Researcher: The target is the bacterial leucine-responsive regulatory protein. The site of interest spans a helix, neighbouring strands and their loops, and the design is a 71-residue minibinder.

Target sequence: MNIDKTDRLLLKLLAQDARLSIKSLSEKVGLSAPATAERVRRLEENEIIEGFSIAINLDALGYPLMAIVRVKPLAGQLNYVQKLIQQMPECSECDKVTGEDCFVMRLQVRSMQHLDEILDPIADYAQCNTSLVKTTPVKRRLPPI

Starting binder: DQFEEEAQEVFLSFDGLVLSQDDLRQLMKILRIAFEKTKGKSREERKKIFSDVISKFLKEGAKAALNLVLN

Modeller: Every structure and binding outcome here is computed, with no measured affinity behind it. The starting binder cannot be placed reliably on the target, so its contacts are unknown. Each round is compared with the best design so far, initially this one.

Researcher: Should I expect glutamine 8 to arginine, in the binder's first helix, to leave binding intact or change it?

Modeller: Leave it about intact, by prediction, so it is not kept. Arg8 rests against target Pro64 and Leu65, without evident benefit.

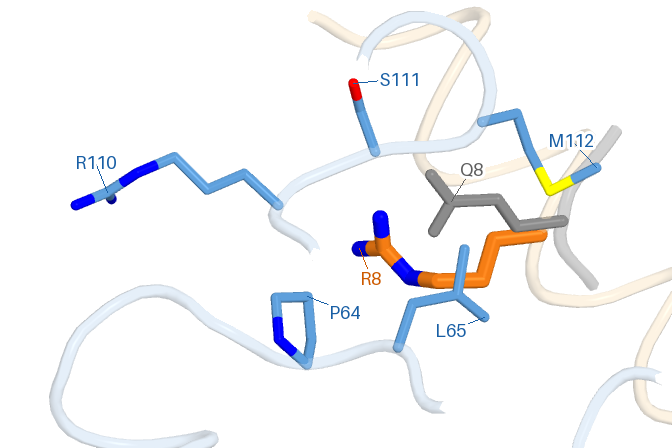
Glutamine 8 to arginine, with the old side chain gray, the new one orange and target residues, including Pro64 and Leu65, blue. In every panel, a dashed line is a polar contact in that particular model; only those that persist from model to model count as bonds in the text.

Researcher: Is glutamine 8 to lysine going to make binding worse?

Modeller: No, predicted binding is about equal, and glutamine stays. Lys8 meets target Leu65, but this positive side chain seems no more useful than arginine.

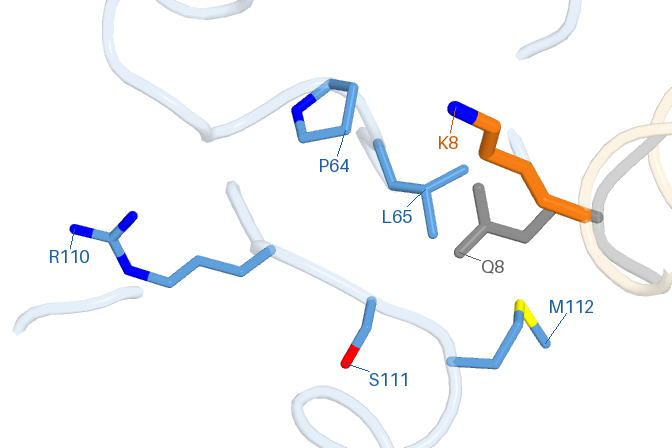
Glutamine 8 to lysine, with target Pro64, Leu65 and Met112.

Researcher: Does glutamate 4 to aspartate in the first helix, together with phenylalanine 14 to aspartate in the following loop, make a weaker binder?

Modeller: No, modelled binding is essentially unchanged, and the pair is dropped. The placement remains uncertain, and their separate effects cannot be told apart.

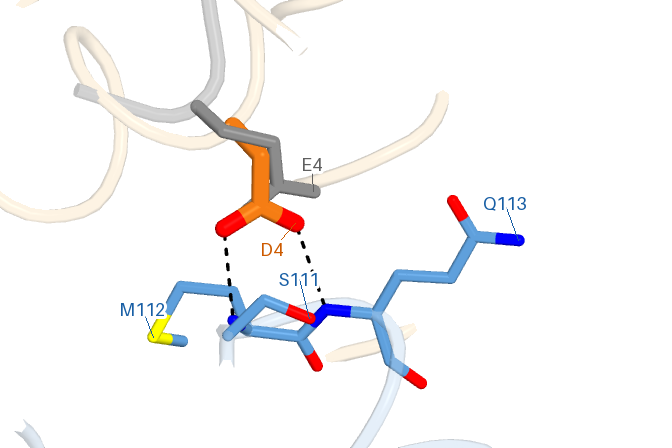
Glutamate 4 to aspartate, with target Ser111, Met112 and Gln113.

Researcher: True or false: leucine 24 to glutamate, in the second helix, would favor binding.

Modeller: False; it is predicted to disfavor binding, so leucine stays. No dependable contacts explain this, though a charge may be costly where a nonpolar side chain could be buried.

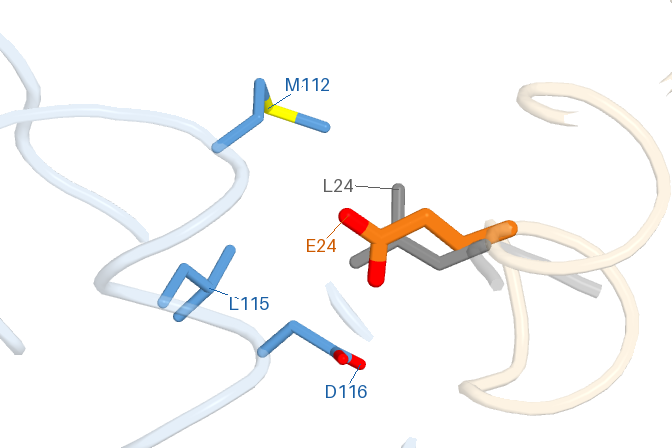
Leucine 24 to glutamate, with target Met112, Leu115 and Asp116.

Researcher: Does aspartate 15 to asparagine, in the loop, make the design bind more tightly?

Modeller: No, about as tightly in the prediction, so aspartate remains. Removing the charge leaves the binder's position unresolved.

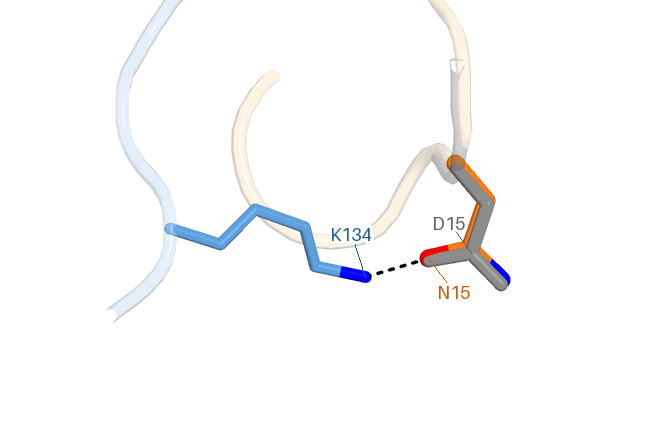
Aspartate 15 to asparagine, with target Lys134.

Researcher: Up, down or flat: how does valine 18 to glutamate, also in the loop, affect binding?

Modeller: Flat, as computed, and valine stays. Glu18 lies against target Asn129, a polar pairing that apparently adds little.

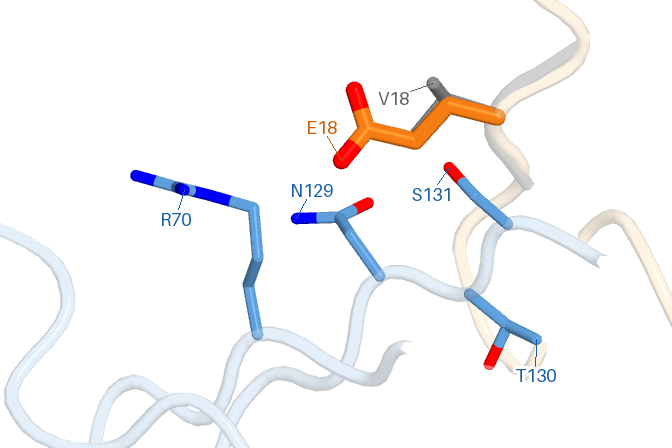
Valine 18 to glutamate, with target Arg70, Asn129 and Ser131.

Researcher: Should glutamate 4 to arginine leave binding intact, or change it?

Modeller: Change it, for the worse, in the model, so it is discarded. No trustworthy placement emerges, but the reversed charge may be unwelcome here.

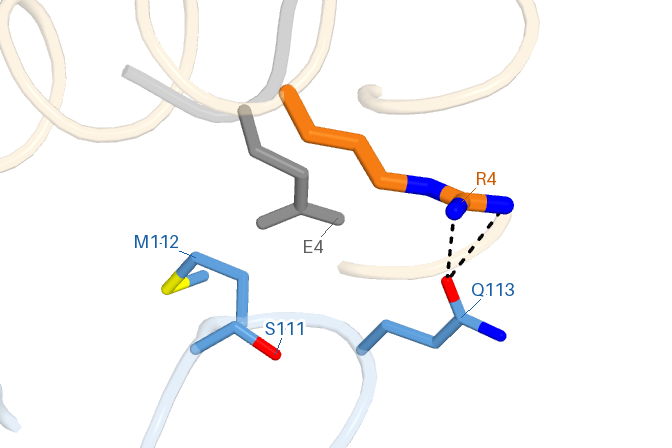
Glutamate 4 to arginine, with target Ser111, Met112 and Gln113.

Researcher: Is the glutamine 8 to methionine variant going to bind worse?

Modeller: No, it is expected to bind about equally and is not adopted. Met8 touches target Leu65, but that nonpolar match appears insufficient by itself.

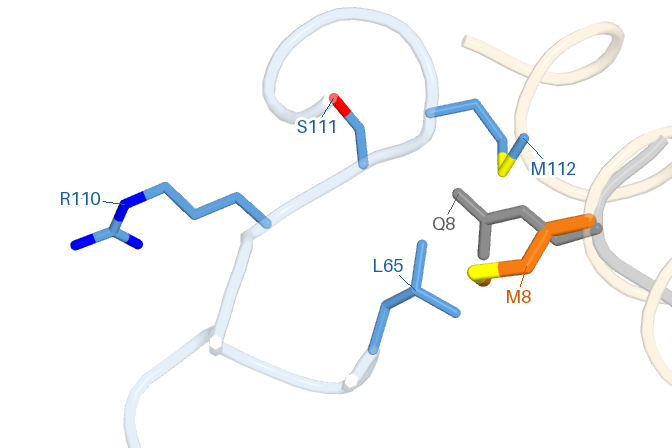
Glutamine 8 to methionine, with target Leu65 and Met112.

Researcher: Does glutamine 26 to glutamate, in the second helix, weaken the binder?

Modeller: No, predicted binding hardly moves, and glutamine stays. The complex is still ill defined; this position may face away from the target.

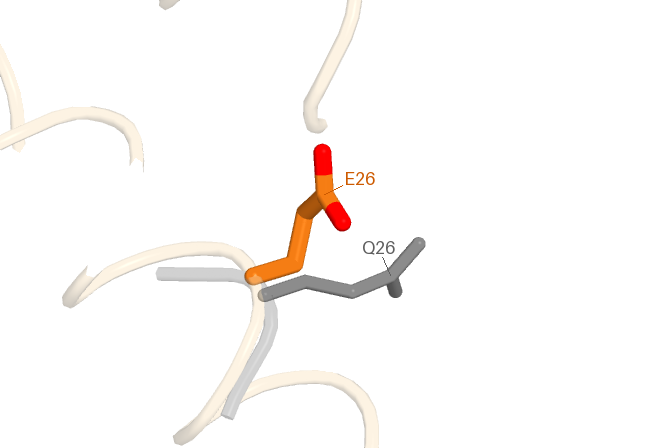
Glutamine 26 to glutamate, with no target residue near enough to draw.

Researcher: True or false: leucine 19 to glutamate, in the loop, would favor binding.

Modeller: False; computed binding declines, so leucine remains. Without reliable contacts, I can only suggest that its nonpolar bulk supports the loop.

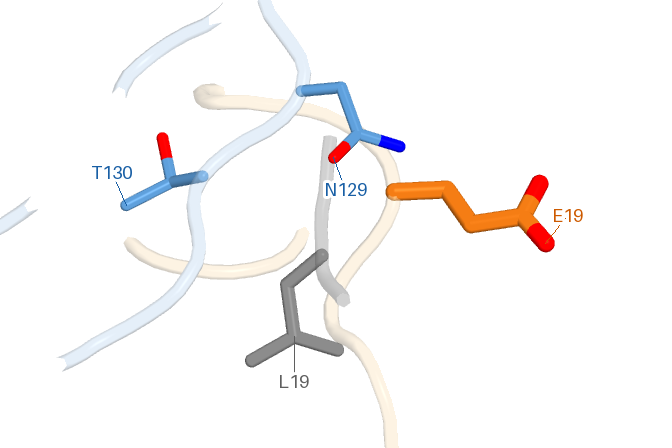
Leucine 19 to glutamate, with target Asn129 and Thr130.

Researcher: Does leucine 19 to alanine, with arginine 25 to serine in the second helix, give tighter binding?

Modeller: No, weaker in the prediction, and both are dropped. Each shortens a side chain, but the placement is uncertain and neither can be blamed alone.

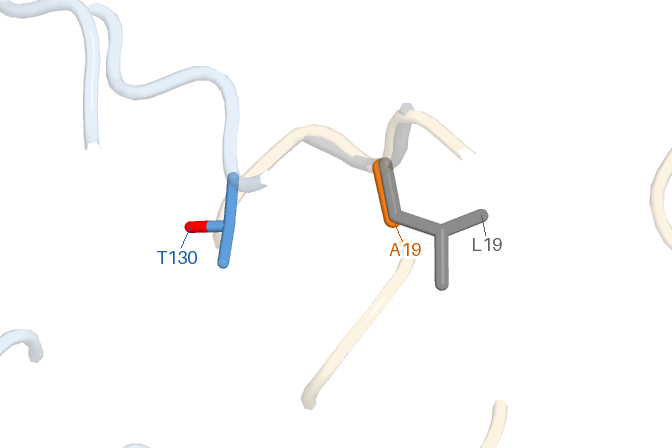
Leucine 19 to alanine, with target Thr130.

Researcher: Up, down or flat for valine 18 to isoleucine?

Modeller: Flat, by prediction, so valine stays. One extra carbon does not settle where the binder sits.

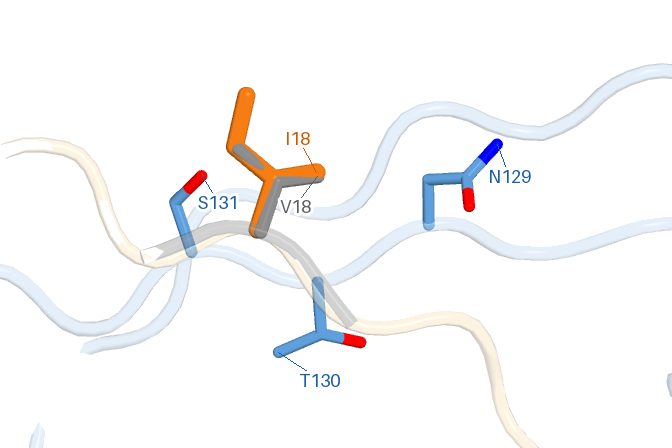
Valine 18 to isoleucine, with target Asn129, Thr130 and Ser131.

Researcher: Should I expect arginine 25 to tyrosine to change binding?

Modeller: Expect it to leave binding roughly intact. Trading the charge for an aromatic ring yields no clear interface, and the starting binder remains the best design so far.

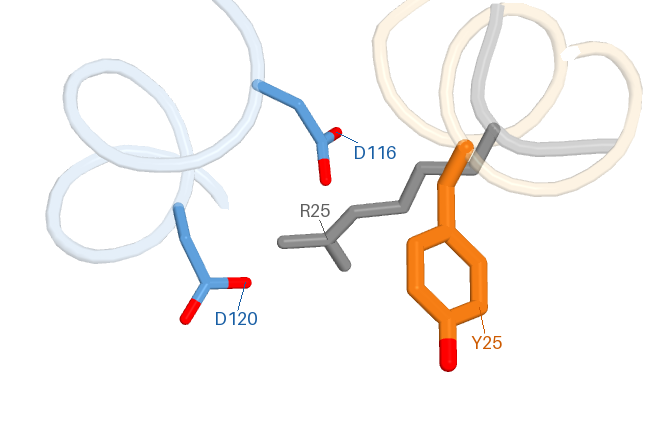
Arginine 25 to tyrosine, with target Asp116 and Asp120.

Researcher: Next come glutamine 8 to serine and phenylalanine 11 to leucine, both in the first helix, where the old residues have no known partners. Is this variant going to bind worse?

Modeller: No, it is predicted to bind better, and both substitutions carry forward. The binder now has a credible placement, with Ser8 against target Leu65 and Leu11 against target Met112. Smaller side chains may let the helix settle onto this nonpolar patch, though neither can take the credit alone.

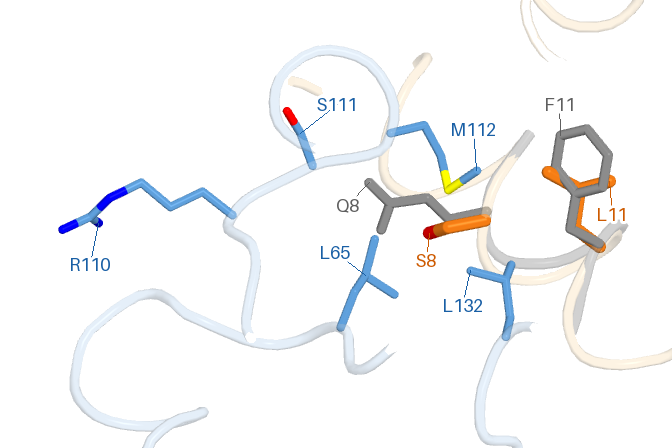
Glutamine 8 to serine and phenylalanine 11 to leucine, with target Leu65, Met112 and Leu132.

Researcher: In that design, binder Glu4 touches target Ser111 and Met112 and hydrogen-bonds to the backbone of Met112 and Gln113. Does glutamate 4 to aspartate make a weaker binder?

Modeller: No, a stronger one in the model, and it becomes the best design so far. Asp4 keeps those contacts, while binder Ser8 gains target Met112 and binder Leu24 gains target Thr130. Met112 and Gln113 begin a target helix, where exposed backbone NH groups suit a carboxylate. The shorter acid may cap that helix while drawing the binder closer. Its earlier pairing with Asp14 shows no gain, perhaps because of that partner or because Ser8 and Leu11 are absent there.

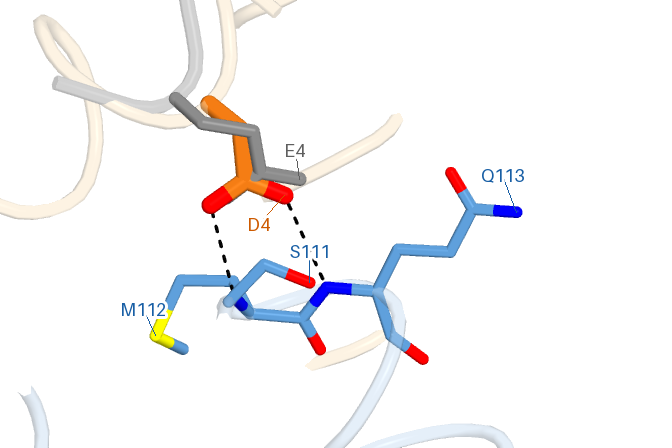
Glutamate 4 to aspartate, with target Ser111, Met112 and Gln113.

Researcher: True or false: aspartate 4 to leucine, replacing the residue bonded to that helix end, would favor binding.

Modeller: False; predicted binding is far worse, so aspartate stays. The binder loses its defined placement. Leucine is similar in shape, but its side chain cannot accept hydrogen bonds, which probably leaves the target's NH groups unsatisfied.

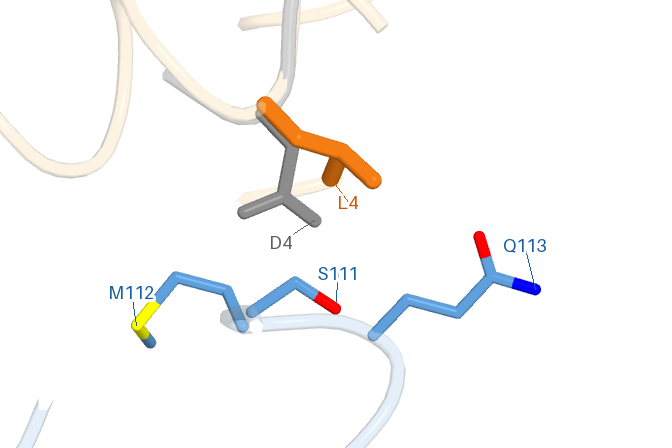
Aspartate 4 to leucine, with target Ser111, Met112 and Gln113.

Researcher: Does aspartate 4 to glutamine, at the same backbone contact, give tighter binding than the best design so far?

Modeller: No, the variant is computed to bind less tightly and is dropped. Gln4 keeps both hydrogen bonds but leans on target Ser111 and Gln113 rather than Met112. Binder Ser8 loses target Met112, binder Leu11 loses target Leu132, and binder Leu24 trades target Thr130 for Leu115. Hydrogen bonding alone seems insufficient; short reach and negative charge probably matter too.

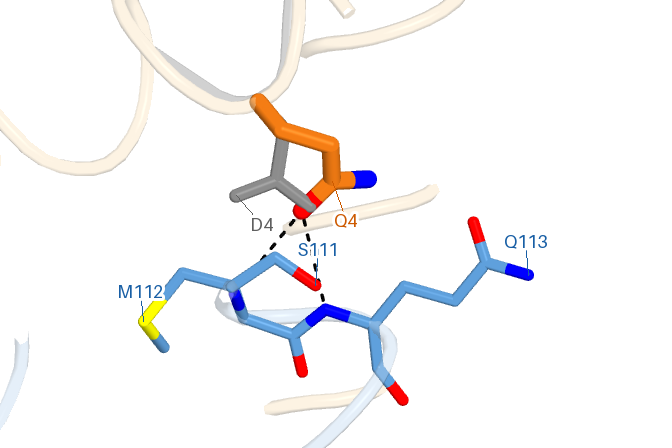
Aspartate 4 to glutamine, with target Ser111, Met112 and Gln113.

Researcher: Binder Leu24 sits against target Met112 and Thr130. Up, down or flat for leucine 24 to aspartate?

Modeller: Down, sharply, in the prediction, so leucine stays. No reliable placement survives. Burying a carboxylate beside methionine is likely costly, which also fits the earlier result with glutamate.

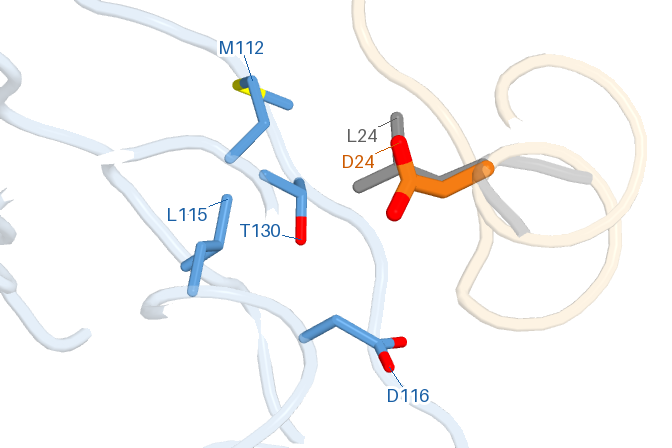
Leucine 24 to aspartate, overlaid on the earlier design's pose, with target Met112, Leu115, Asp116 and Thr130.

Researcher: Binder Gln21, in the second helix, hydrogen-bonds to target Asp116, touches Leu119 and pairs backbone to backbone with Cys128. Should glutamine 21 to phenylalanine leave binding intact, or change it?

Modeller: Change it, greatly for the better, by prediction, and it is kept. Phe21 gives up the side-chain hydrogen bond but spreads across target Asp116, Leu119, Asp120 and Ala123, retaining the backbone bond to Cys128. Binder Arg25 loses its packing against Asp116. The ring probably covers enough of this helix face, including the carbon portions of the aspartates, to outweigh those losses.

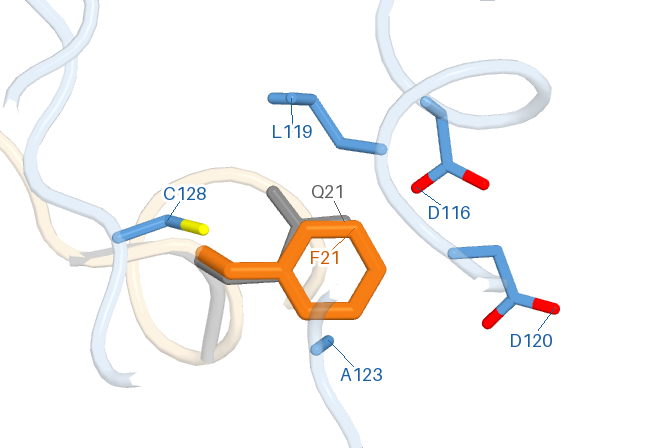
Glutamine 21 to phenylalanine, with target Asp116, Leu119, Asp120, Ala123 and Cys128.

Researcher: Which design is best overall?

Modeller: The one combining glutamate 4 to aspartate, glutamine 8 to serine, phenylalanine 11 to leucine and glutamine 21 to phenylalanine. It is predicted to bind far better than the start, with a confidently modelled interface.

Final binder: DQFDEEASEVLLSFDGLVLSFDDLRQLMKILRIAFEKTKGKSREERKKIFSDVISKFLKEGAKAALNLVLN

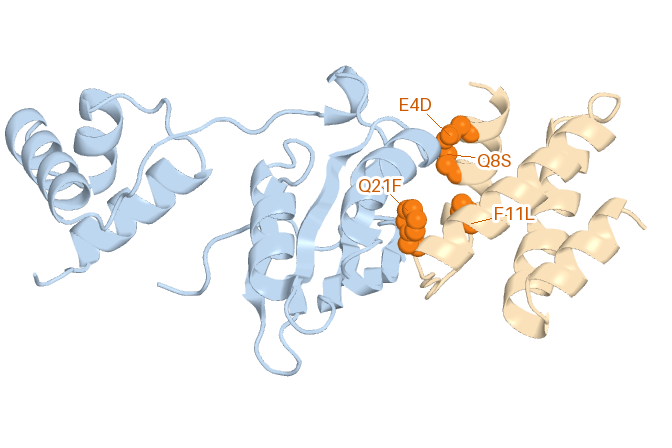
The whole final complex, with the target pale blue, the binder pale orange and side chains that differ from the start as orange spheres.

Researcher: What does this target want from a binder?

Modeller: The predictions favor a short acid at binder position 4, facing the backbone of target Met112 and Gln113, and an aromatic ring at 21, lying over target Leu119 and Ala123. They also favor close packing around target Met112, supplied by binder Ser8, Leu11, Leu24 and Met28, with the small serine and aliphatic Leu11 supported only as a pair.

The modelled interface also has backbone hydrogen bonds from binder Leu19 and Phe21 to target Thr130 and Cys128, and binder Leu12 against target Leu132 and Lys134. Salt bridges join binder Asp15 to target Lys134 and binder Arg25 to target Asp116 and Asp120, though no round establishes their worth in this design.

The predictions argue against leucine, glutamine or arginine at position 4, either acid at 24, and glutamate at 19. They favor negative charge where the target offers backbone NH groups, and nonpolar side chains where it offers nonpolar surface.